Target, the HTH CENPB-type domain of Tigger transposable element-derived protein 5 from Bos taurus: QRKKMRLANEEEIDRAVYSWFLALRQHGVPLSGPLIQAQAEAFARQIYGPECTFKASHGWFWRWQKRHGISSQR

Starting nanobody, numbered sequentially along the chain: QVQLVESGGGLVQPGGSLRLSCAASGFFSPRYILAMLGWFRQAPGQGLEAVAAILDGGGSTYYADSVKGRFTISRDNSKNTLYLQMNSLRAEDTAVYYCAAGFIDREDLDSADLYWGQGTLVTVSS

This is the structural model for those sequences.
């Protein structure tokens, strides 16, 4: 059962982004930080609605990478 | 099942233009979040490269640096069709172009899938 919008649940956004990231990496697609950040915000709007104010800041991206053991690669 | 069919590839001279289309069909349920509709390409002997993508949720777009200003991705929701307008084509754009759709299960956010089309060949040569 999905939680209703009042506060974006960062854990849900994080999990969705990570799952999407793994699917693309499995197919050999290199992913940039900006693309990951844009996708996180898109997921937030889709999960919580268009009025969601979640922002995938550079800080959010760094914490996400650290949480999942992802090194910055170019 | 989601099915993707690309069309519009062919032989074109440098500086020319092509428009690729990707028709999407099949089952689509509110249970699934459409994470991405995009174009990828694979040149001979190379890996896949993301070319352009629409990230569902309001028209956010991504373009690879190599195609910015030359390629435009767009979507016609009424026809479930994704487009890639390719202008000012160069020899290095020669590749098989694939349409891809990424989904995630709203009820299991750890379960993402990608669906790919068959590919359409674009050859840019004199």
């Amino acid at each position: 059962q999905r939680k209703k919008m009042r506060l974006a649940n960062e854990e849900e956004i994080d999990r969705a982004v990570y799952s999407w990231f793994l699917a693309l990496r499995q197919h050999g697609v290199p992913l940039s930080g900006p693309l990951i950040q844009a996708q996180a915000e898109a997921f937030a709007r889709q999960i919580y609605g268009p009025e969601c104010t979640f922002k995938a800041s550079h800080g959010w991206f760094w914490r996400w990478q650290k949480r999942h053991g992802i090194s910055s690669q170019r | 099942q989601v099915q993707l069919v690309e069309s519009g590839g062919g032989l074109v001279q440098p500086g020319g233009s092509l428009r690729l289309s990707c028709a999407a069909s099949g089952f689509f349920s509110p249970r699934y979040i459409l994470a991405m509709l995009g174009w990828f390409r694979q040149a001979p002997g190379q890996g896949l490269e993301a070319v352009a993508a629409i990230l569902d949720g309001g028209g956010s777009t991504y373009y690879a640096d190599s195609v910015k200003g030359r390629f435009t991705i767009s979507r016609d929701n009424s026809k479930n069709t994704l487009y890639l307008q390719m202008n000012s084509l160069r020899a290095e754009d020669t590749a098989v172009y694939y349409c891809a759709a990424g989904f995630i299960d709203r009820e299991d956010l750890d379960s993402a899938d990608l669906y790919w089309g068959q590919g359409t060949l674009v050859t840019v040569s004199s």

All structures and outcomes below were computed rather than measured, so real binding may differ.

## Mutant 1: S111R

With S111R present, the binder's hold on the target was predicted to stay about the same. In CDR3, S111 had hydrogen-bonded through the backbone with target S19, whereas arginine only grazed that residue. Binder A112 also lost its bond to S19, but binder L109 gained one, so the loop may have had several ways to engage this serine. The starting design remained the reference, the best design so far.

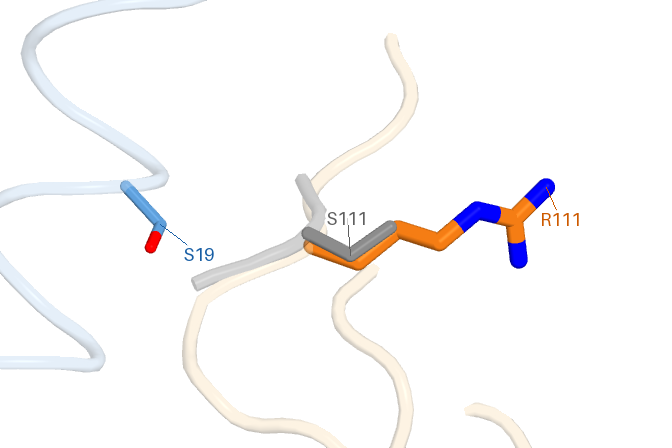
S111R beside target S19, with the old side chain in gray, the new one in orange and the target in blue. Dashes in these pictures mark polar contacts in a single prediction; the text follows the consensus of the predictions, so the two can differ.

## Mutant 2: I33S/R106D

Against the reference, the I33S/R106D mutant roughly tied on predicted affinity. I33 in CDR1 had rested against target F43, Q46 and I47, and the small, polar serine kept only a faint contact with Q46. In CDR3, R106 had hydrogen-bonded to the backbone of target Q46, while aspartate found no lasting partner. New contacts, including binder M36 with target W20, may have offset these losses. Neither substitution was kept.

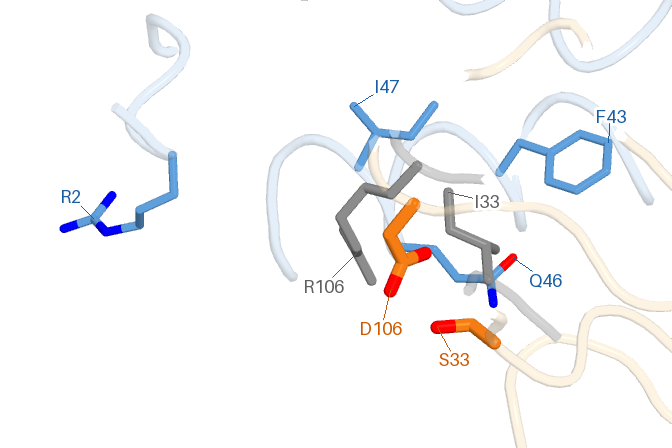
I33S/R106D with target R2, F43, Q46 and I47.

## Mutant 3: S60E

The CDR2 substitution S60E left modelled binding essentially as it was. Serine had only brushed target R45, and glutamate did no more. Although opposite charges can form a salt bridge, proximity alone did not produce one here, and S60 was retained.

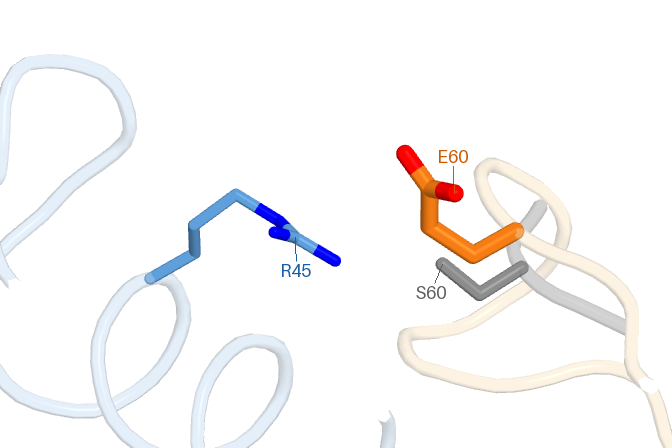
S60E near target R45.

## Mutant 4: E107R

Predicted affinity was retained after E107R. Neither glutamate nor arginine at this CDR3 position made a stable contact with the target, which may explain why reversing the charge mattered little. Hydrogen bonds appeared elsewhere, including one from binder S60 to target R45, but the reference was not replaced.

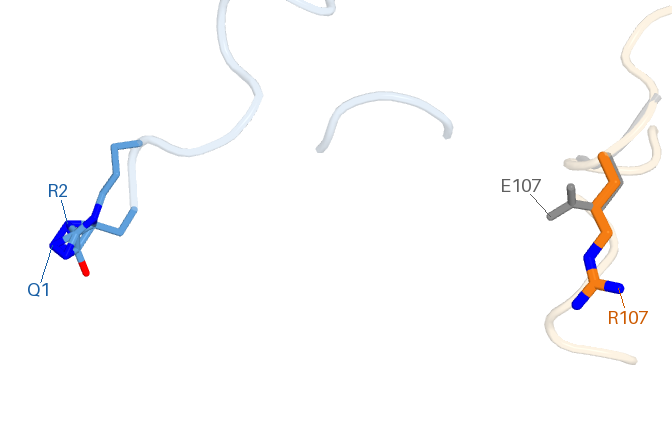
E107R with target Q1 and R2.

## Mutant 5: S111N/L114I

The binder bearing S111N/L114I was expected to stick about as well as the reference. Asparagine at binder position 111, like arginine before it, lost the backbone hydrogen bond with target S19. Further along CDR3, L114 had lain against target A23, L24 and H27. Isoleucine, which branches closer to the backbone, lost H27 but kept the two nonpolar partners, perhaps enough for this site. Both substitutions were set aside.

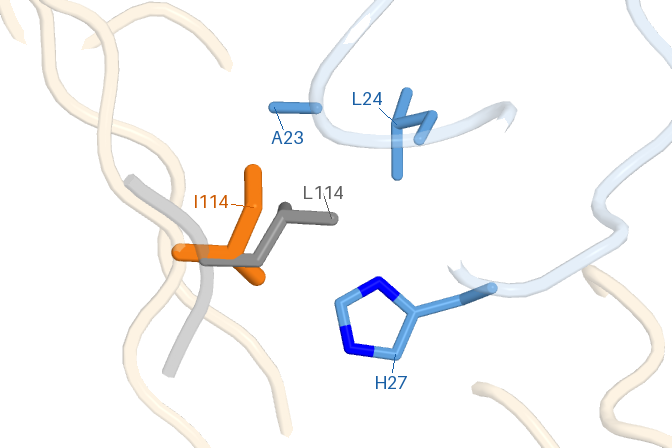
L114I with target A23, L24 and H27.

## Mutant 6: I104V

Computed binding after I104V was about the same. Valine is one carbon smaller than isoleucine, yet it reached the same target residues, A16 and F43, from this CDR3 position. Either branched hydrophobic side chain apparently suited that nonpolar surface, and I104 stayed.

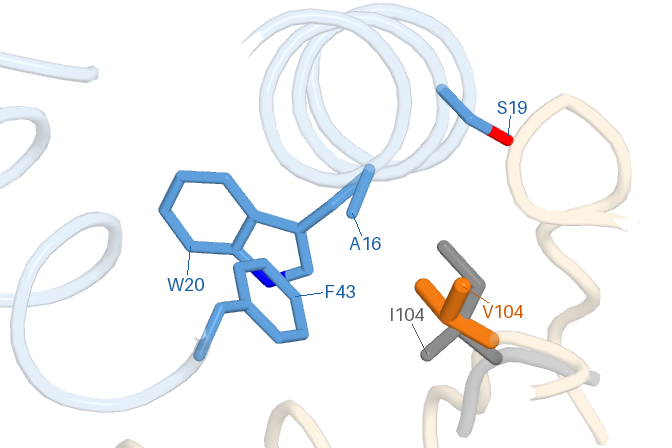
I104V with target A16, S19, W20 and F43.

## Mutant 7: D105G

With D105G present, the binder's hold on the target was predicted to tighten. Neither residue at this CDR3 position touched the target steadily, so direct contacts did not explain the gain. Glycine removes a charge and permits more backbone conformations, which may have let the loop settle differently. Elsewhere, binder M36 met target W20, binder Y62 met target P34, and binder S60 hydrogen-bonded to target R45, while binder R106 and A112 lost hydrogen bonds. This mutant became the reference.

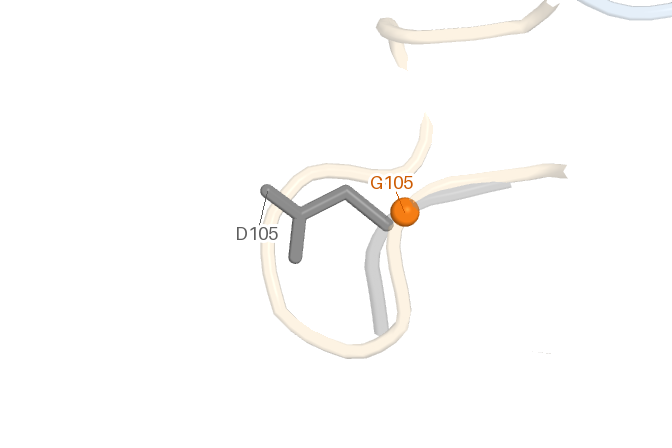
D105G, with no target residue close enough to be drawn.

## Mutant 8: A35T

Against the new reference, the A35T mutant came out about even on predicted affinity. A35 in CDR1 had nestled against target W20 and F43 and made a backbone hydrogen bond with target Q39. The bulkier, more polar threonine kept only F43. New framework contacts, binder F40 with target L24 and binder L48 with target H27, may have compensated. Alanine was retained.

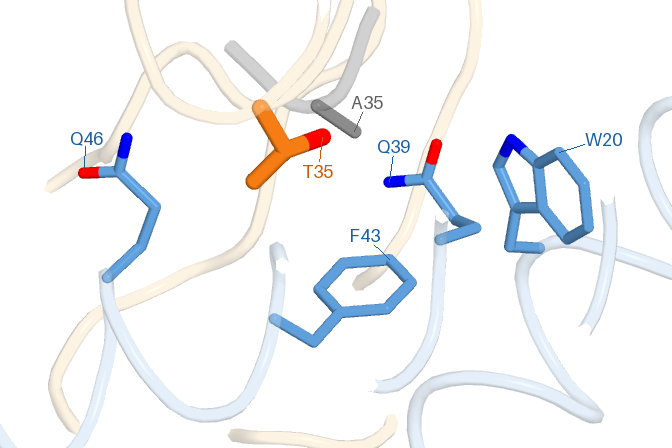
A35T with target W20, Q39, F43 and Q46.

## Mutant 9: I33F/G57E

The paired CDR1 and CDR2 substitutions I33F/G57E strengthened predicted binding. In the reference, binder I33 reached only target Q46, whereas phenylalanine spanned F43, Q46 and I47. Binder position 57 merely skimmed target Q46 as either glycine or glutamate. A broad aromatic ring over a largely hydrophobic patch was a plausible source of the gain, but neither substitution was tested alone, so the credit could not be assigned. Both joined D105G in the reference.

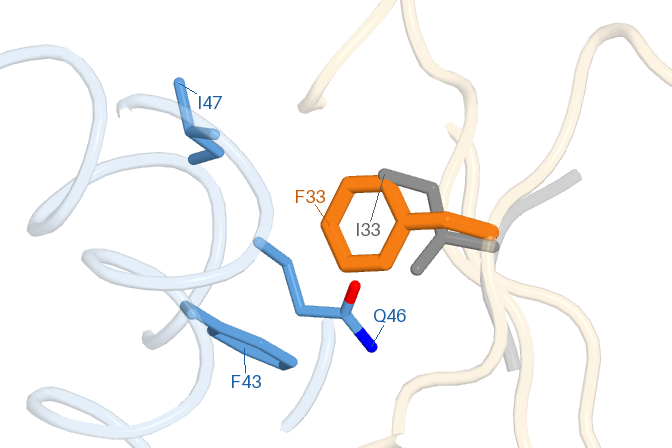
I33F with target F43, Q46 and I47.

## Mutant 10: L114V

Modelled affinity stayed near that of the reference after L114V. Leucine at this CDR3 position had contacted target W20, L24 and H27, and the shorter valine settled on A23 and L24. As with isoleucine earlier, a nonpolar side chain on this stretch of target helix seemed sufficient, whatever its exact shape. The substitution was not carried forward.

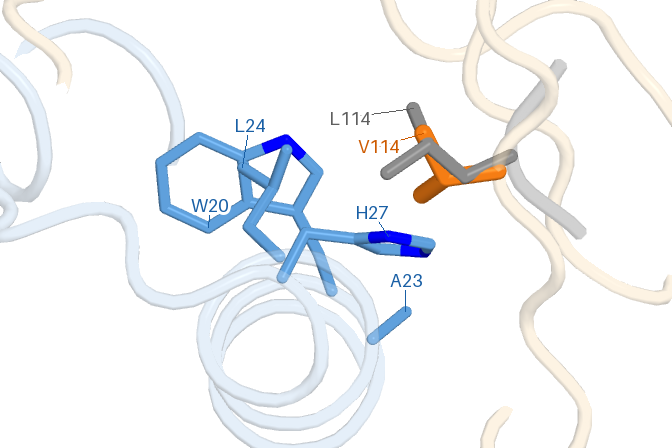
L114V with target W20, A23, L24 and H27.

## Mutant 11: L55I/D110R

The binder bearing L55I/D110R was predicted to hold the target about as well as the reference. In CDR2, isoleucine kept leucine's contacts with target A38 and Q39, adding A42 and a backbone hydrogen bond with Q39. In CDR3, D110 had formed a salt bridge with target R15 and a backbone hydrogen bond with target S19. Arginine lost both and lay against R15, bringing like charges together. A gain at one site may have cancelled a loss at the other, though the pair could not establish this. Neither was kept.

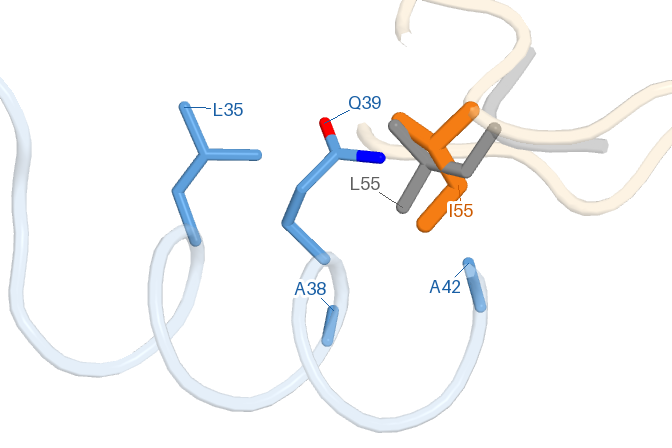
L55I with target L35, A38, Q39 and A42.

## Mutant 12: R31S/I104V

Predicted binding after R31S/I104V was weaker. Position 31 in CDR1 had no stable target contact before or after. Binder I104 had touched target W20 and F43, and valine kept only F43, while binder L109 lost its backbone bond with target S19. I104V alone had been tolerated in the starting design, so the decline could have come from R31S, the combination or the changed background. The pair was dropped.

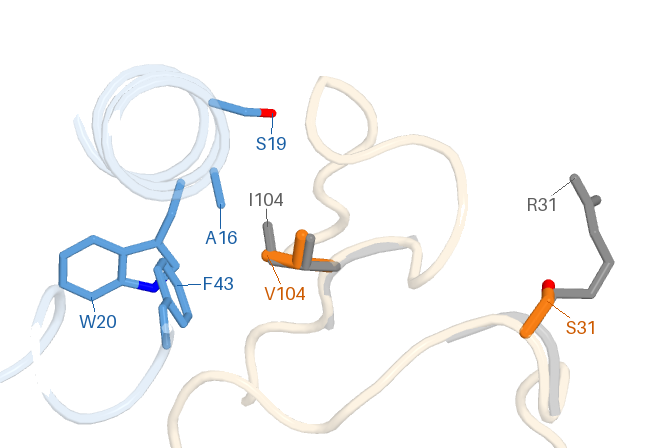
R31S/I104V with target A16, S19, W20 and F43.

## Mutant 13: G102V

With G102V present, the binder's hold on the target was predicted to tighten greatly. Glycine at this CDR3 position, having no side chain, had scarcely reached target W20. Valine pressed against both W20 and L24 of the target, and binder M36 also gained contact with L24. The likely explanation was that valine filled a gap over a hydrophobic face of the helix and shielded it from water. Although some contacts were lost, including binder F40 with target L24, this mutant became the reference.

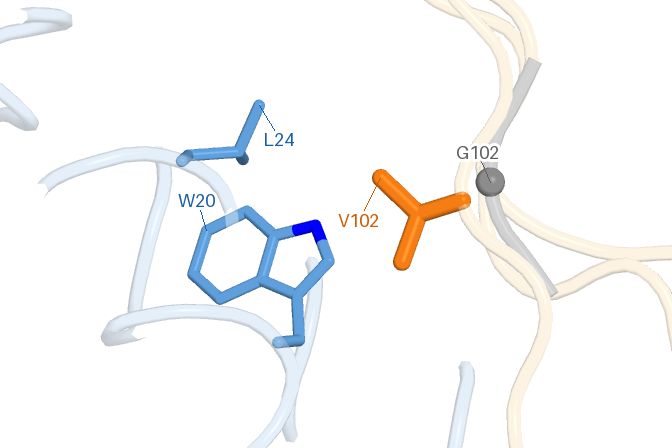
G102V with target W20 and L24.

## Mutant 14: S60T/E107R

Against that reference, the S60T/E107R mutant roughly tied on computed affinity. Threonine preserved the hydroxyl group at position 60 in CDR2, and the hydrogen bond to target R45 persisted. Position 107 in CDR3 again had no steady partner with either charge. Neither substitution was adopted.

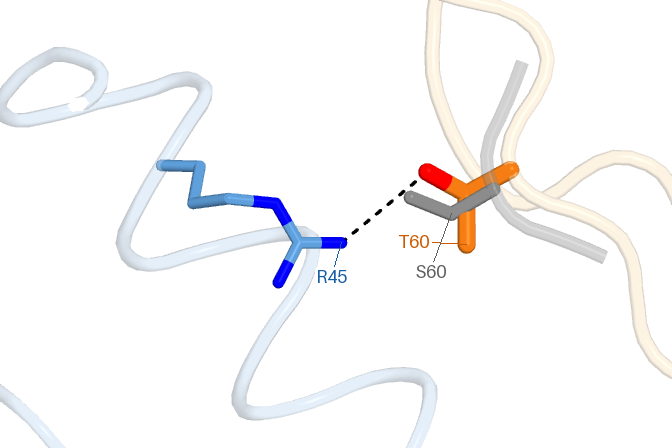
S60T with target R45.

## Mutant 15: D113E

The CDR3 substitution D113E left predicted binding about where it was. It lengthened the side chain without changing the charge, and neither acid engaged the target steadily. Nearby, a backbone hydrogen bond with target S19 passed from binder L109 to binder A112, apparently an even exchange. D113 stayed.

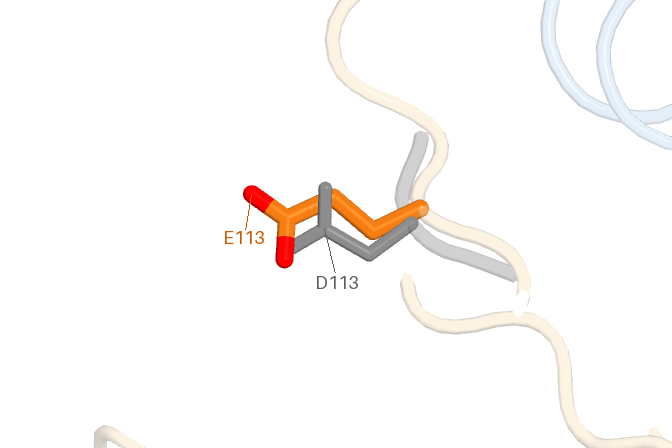
D113E, with no target residue near enough to be shown.

## Mutant 16: I104V

Expected affinity was largely retained when I104V was made alone in the current reference. Isoleucine had touched target S19, W20 and F43, while valine reached only F43. The extra reach of isoleucine thus seemed dispensable here. This argued against blaming I104V alone for mutant 12, although the backgrounds differed. The reference kept isoleucine.

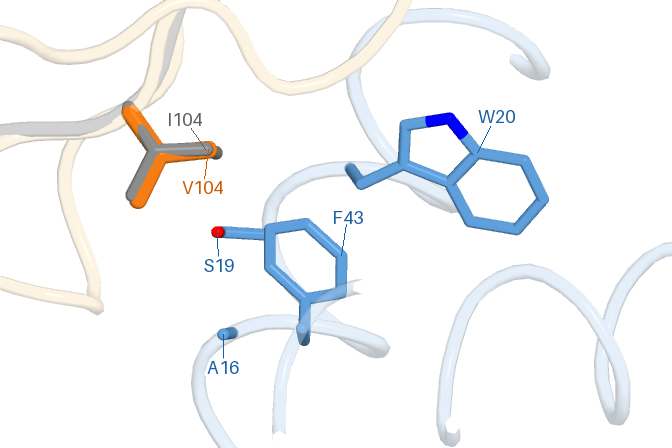
I104V shown with target A16, S19, W20 and F43.

## Mutant 17: L109Q

The binder bearing L109Q was predicted to stick less well than the reference. L109 in CDR3 had fitted among target E12, R15, A16 and I47. Glutamine kept R15, A16 and the backbone hydrogen bond with target S19, but lost E12 and I47. Despite its charged residues, this site probably offered a nonpolar surface, formed by alanine, isoleucine and the carbon stems of glutamate and arginine, which would suit leucine better than an amide. Leucine was retained.

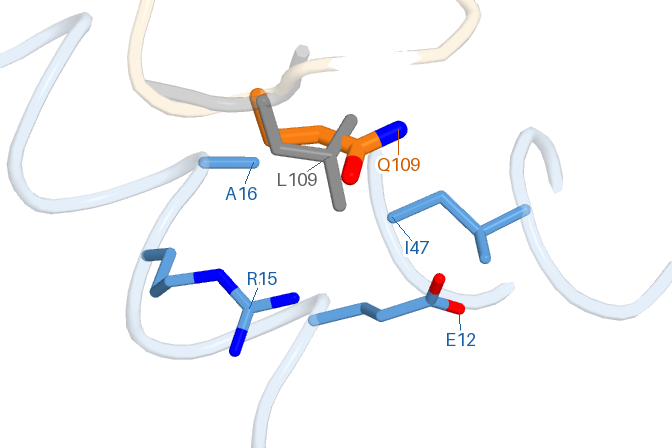
L109Q with target E12, R15, A16 and I47.

## What the predictions favored

The best design carried I33F/G57E/G102V/D105G. Its interface was modelled with confidence, and its predicted binding was far stronger than that of the start.

Final sequence: QVQLVESGGGLVQPGGSLRLSCAASGFFSPRYFLAMLGWFRQAPGQGLEAVAAILDEGGSTYYADSVKGRFTISRDNSKNTLYLQMNSLRAEDTAVYYCAAVFIGREDLDSADLYWGQGTLVTVSS

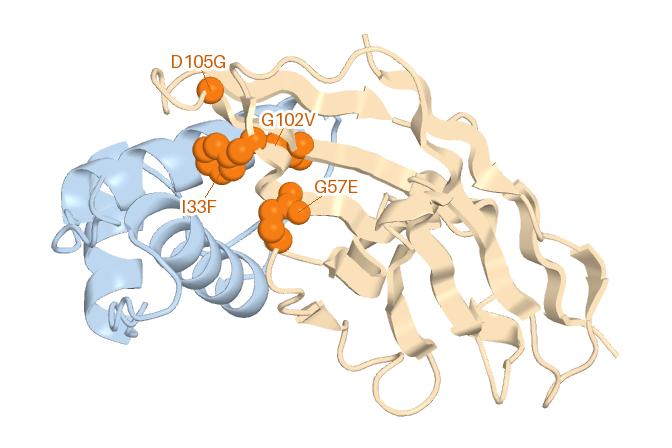
The final complex, with the target in pale blue, the binder in pale orange and the side chains that differ from the start as orange spheres.

Above all, the predictions favored hydrophobic cover for target W20 and L24, supplied by valine at binder position 102 together with binder M36. They also preferred leucine to glutamine at binder position 109, facing target A16 and I47. Target F43 was covered by binder F33, A35 and I104, although the benefit of F33 was seen only together with G57E. Glycine was favored over aspartate at binder position 105, probably for an indirect reason.

Binder positions 104 and 114 accepted other branched nonpolar side chains as single substitutions. The polar contacts included CDR3 backbone bonds with target S19, binder D110 with target R15, and binder D56 and S60 with target R45. These shifted or disappeared in several mutants with little net effect, and adding or reversing charge at binder positions 60, 107 and 111 brought no predicted gain. The choices to avoid were leaving binder position 102 without a side chain, putting polar glutamine at 109, and combining R31S with I104V.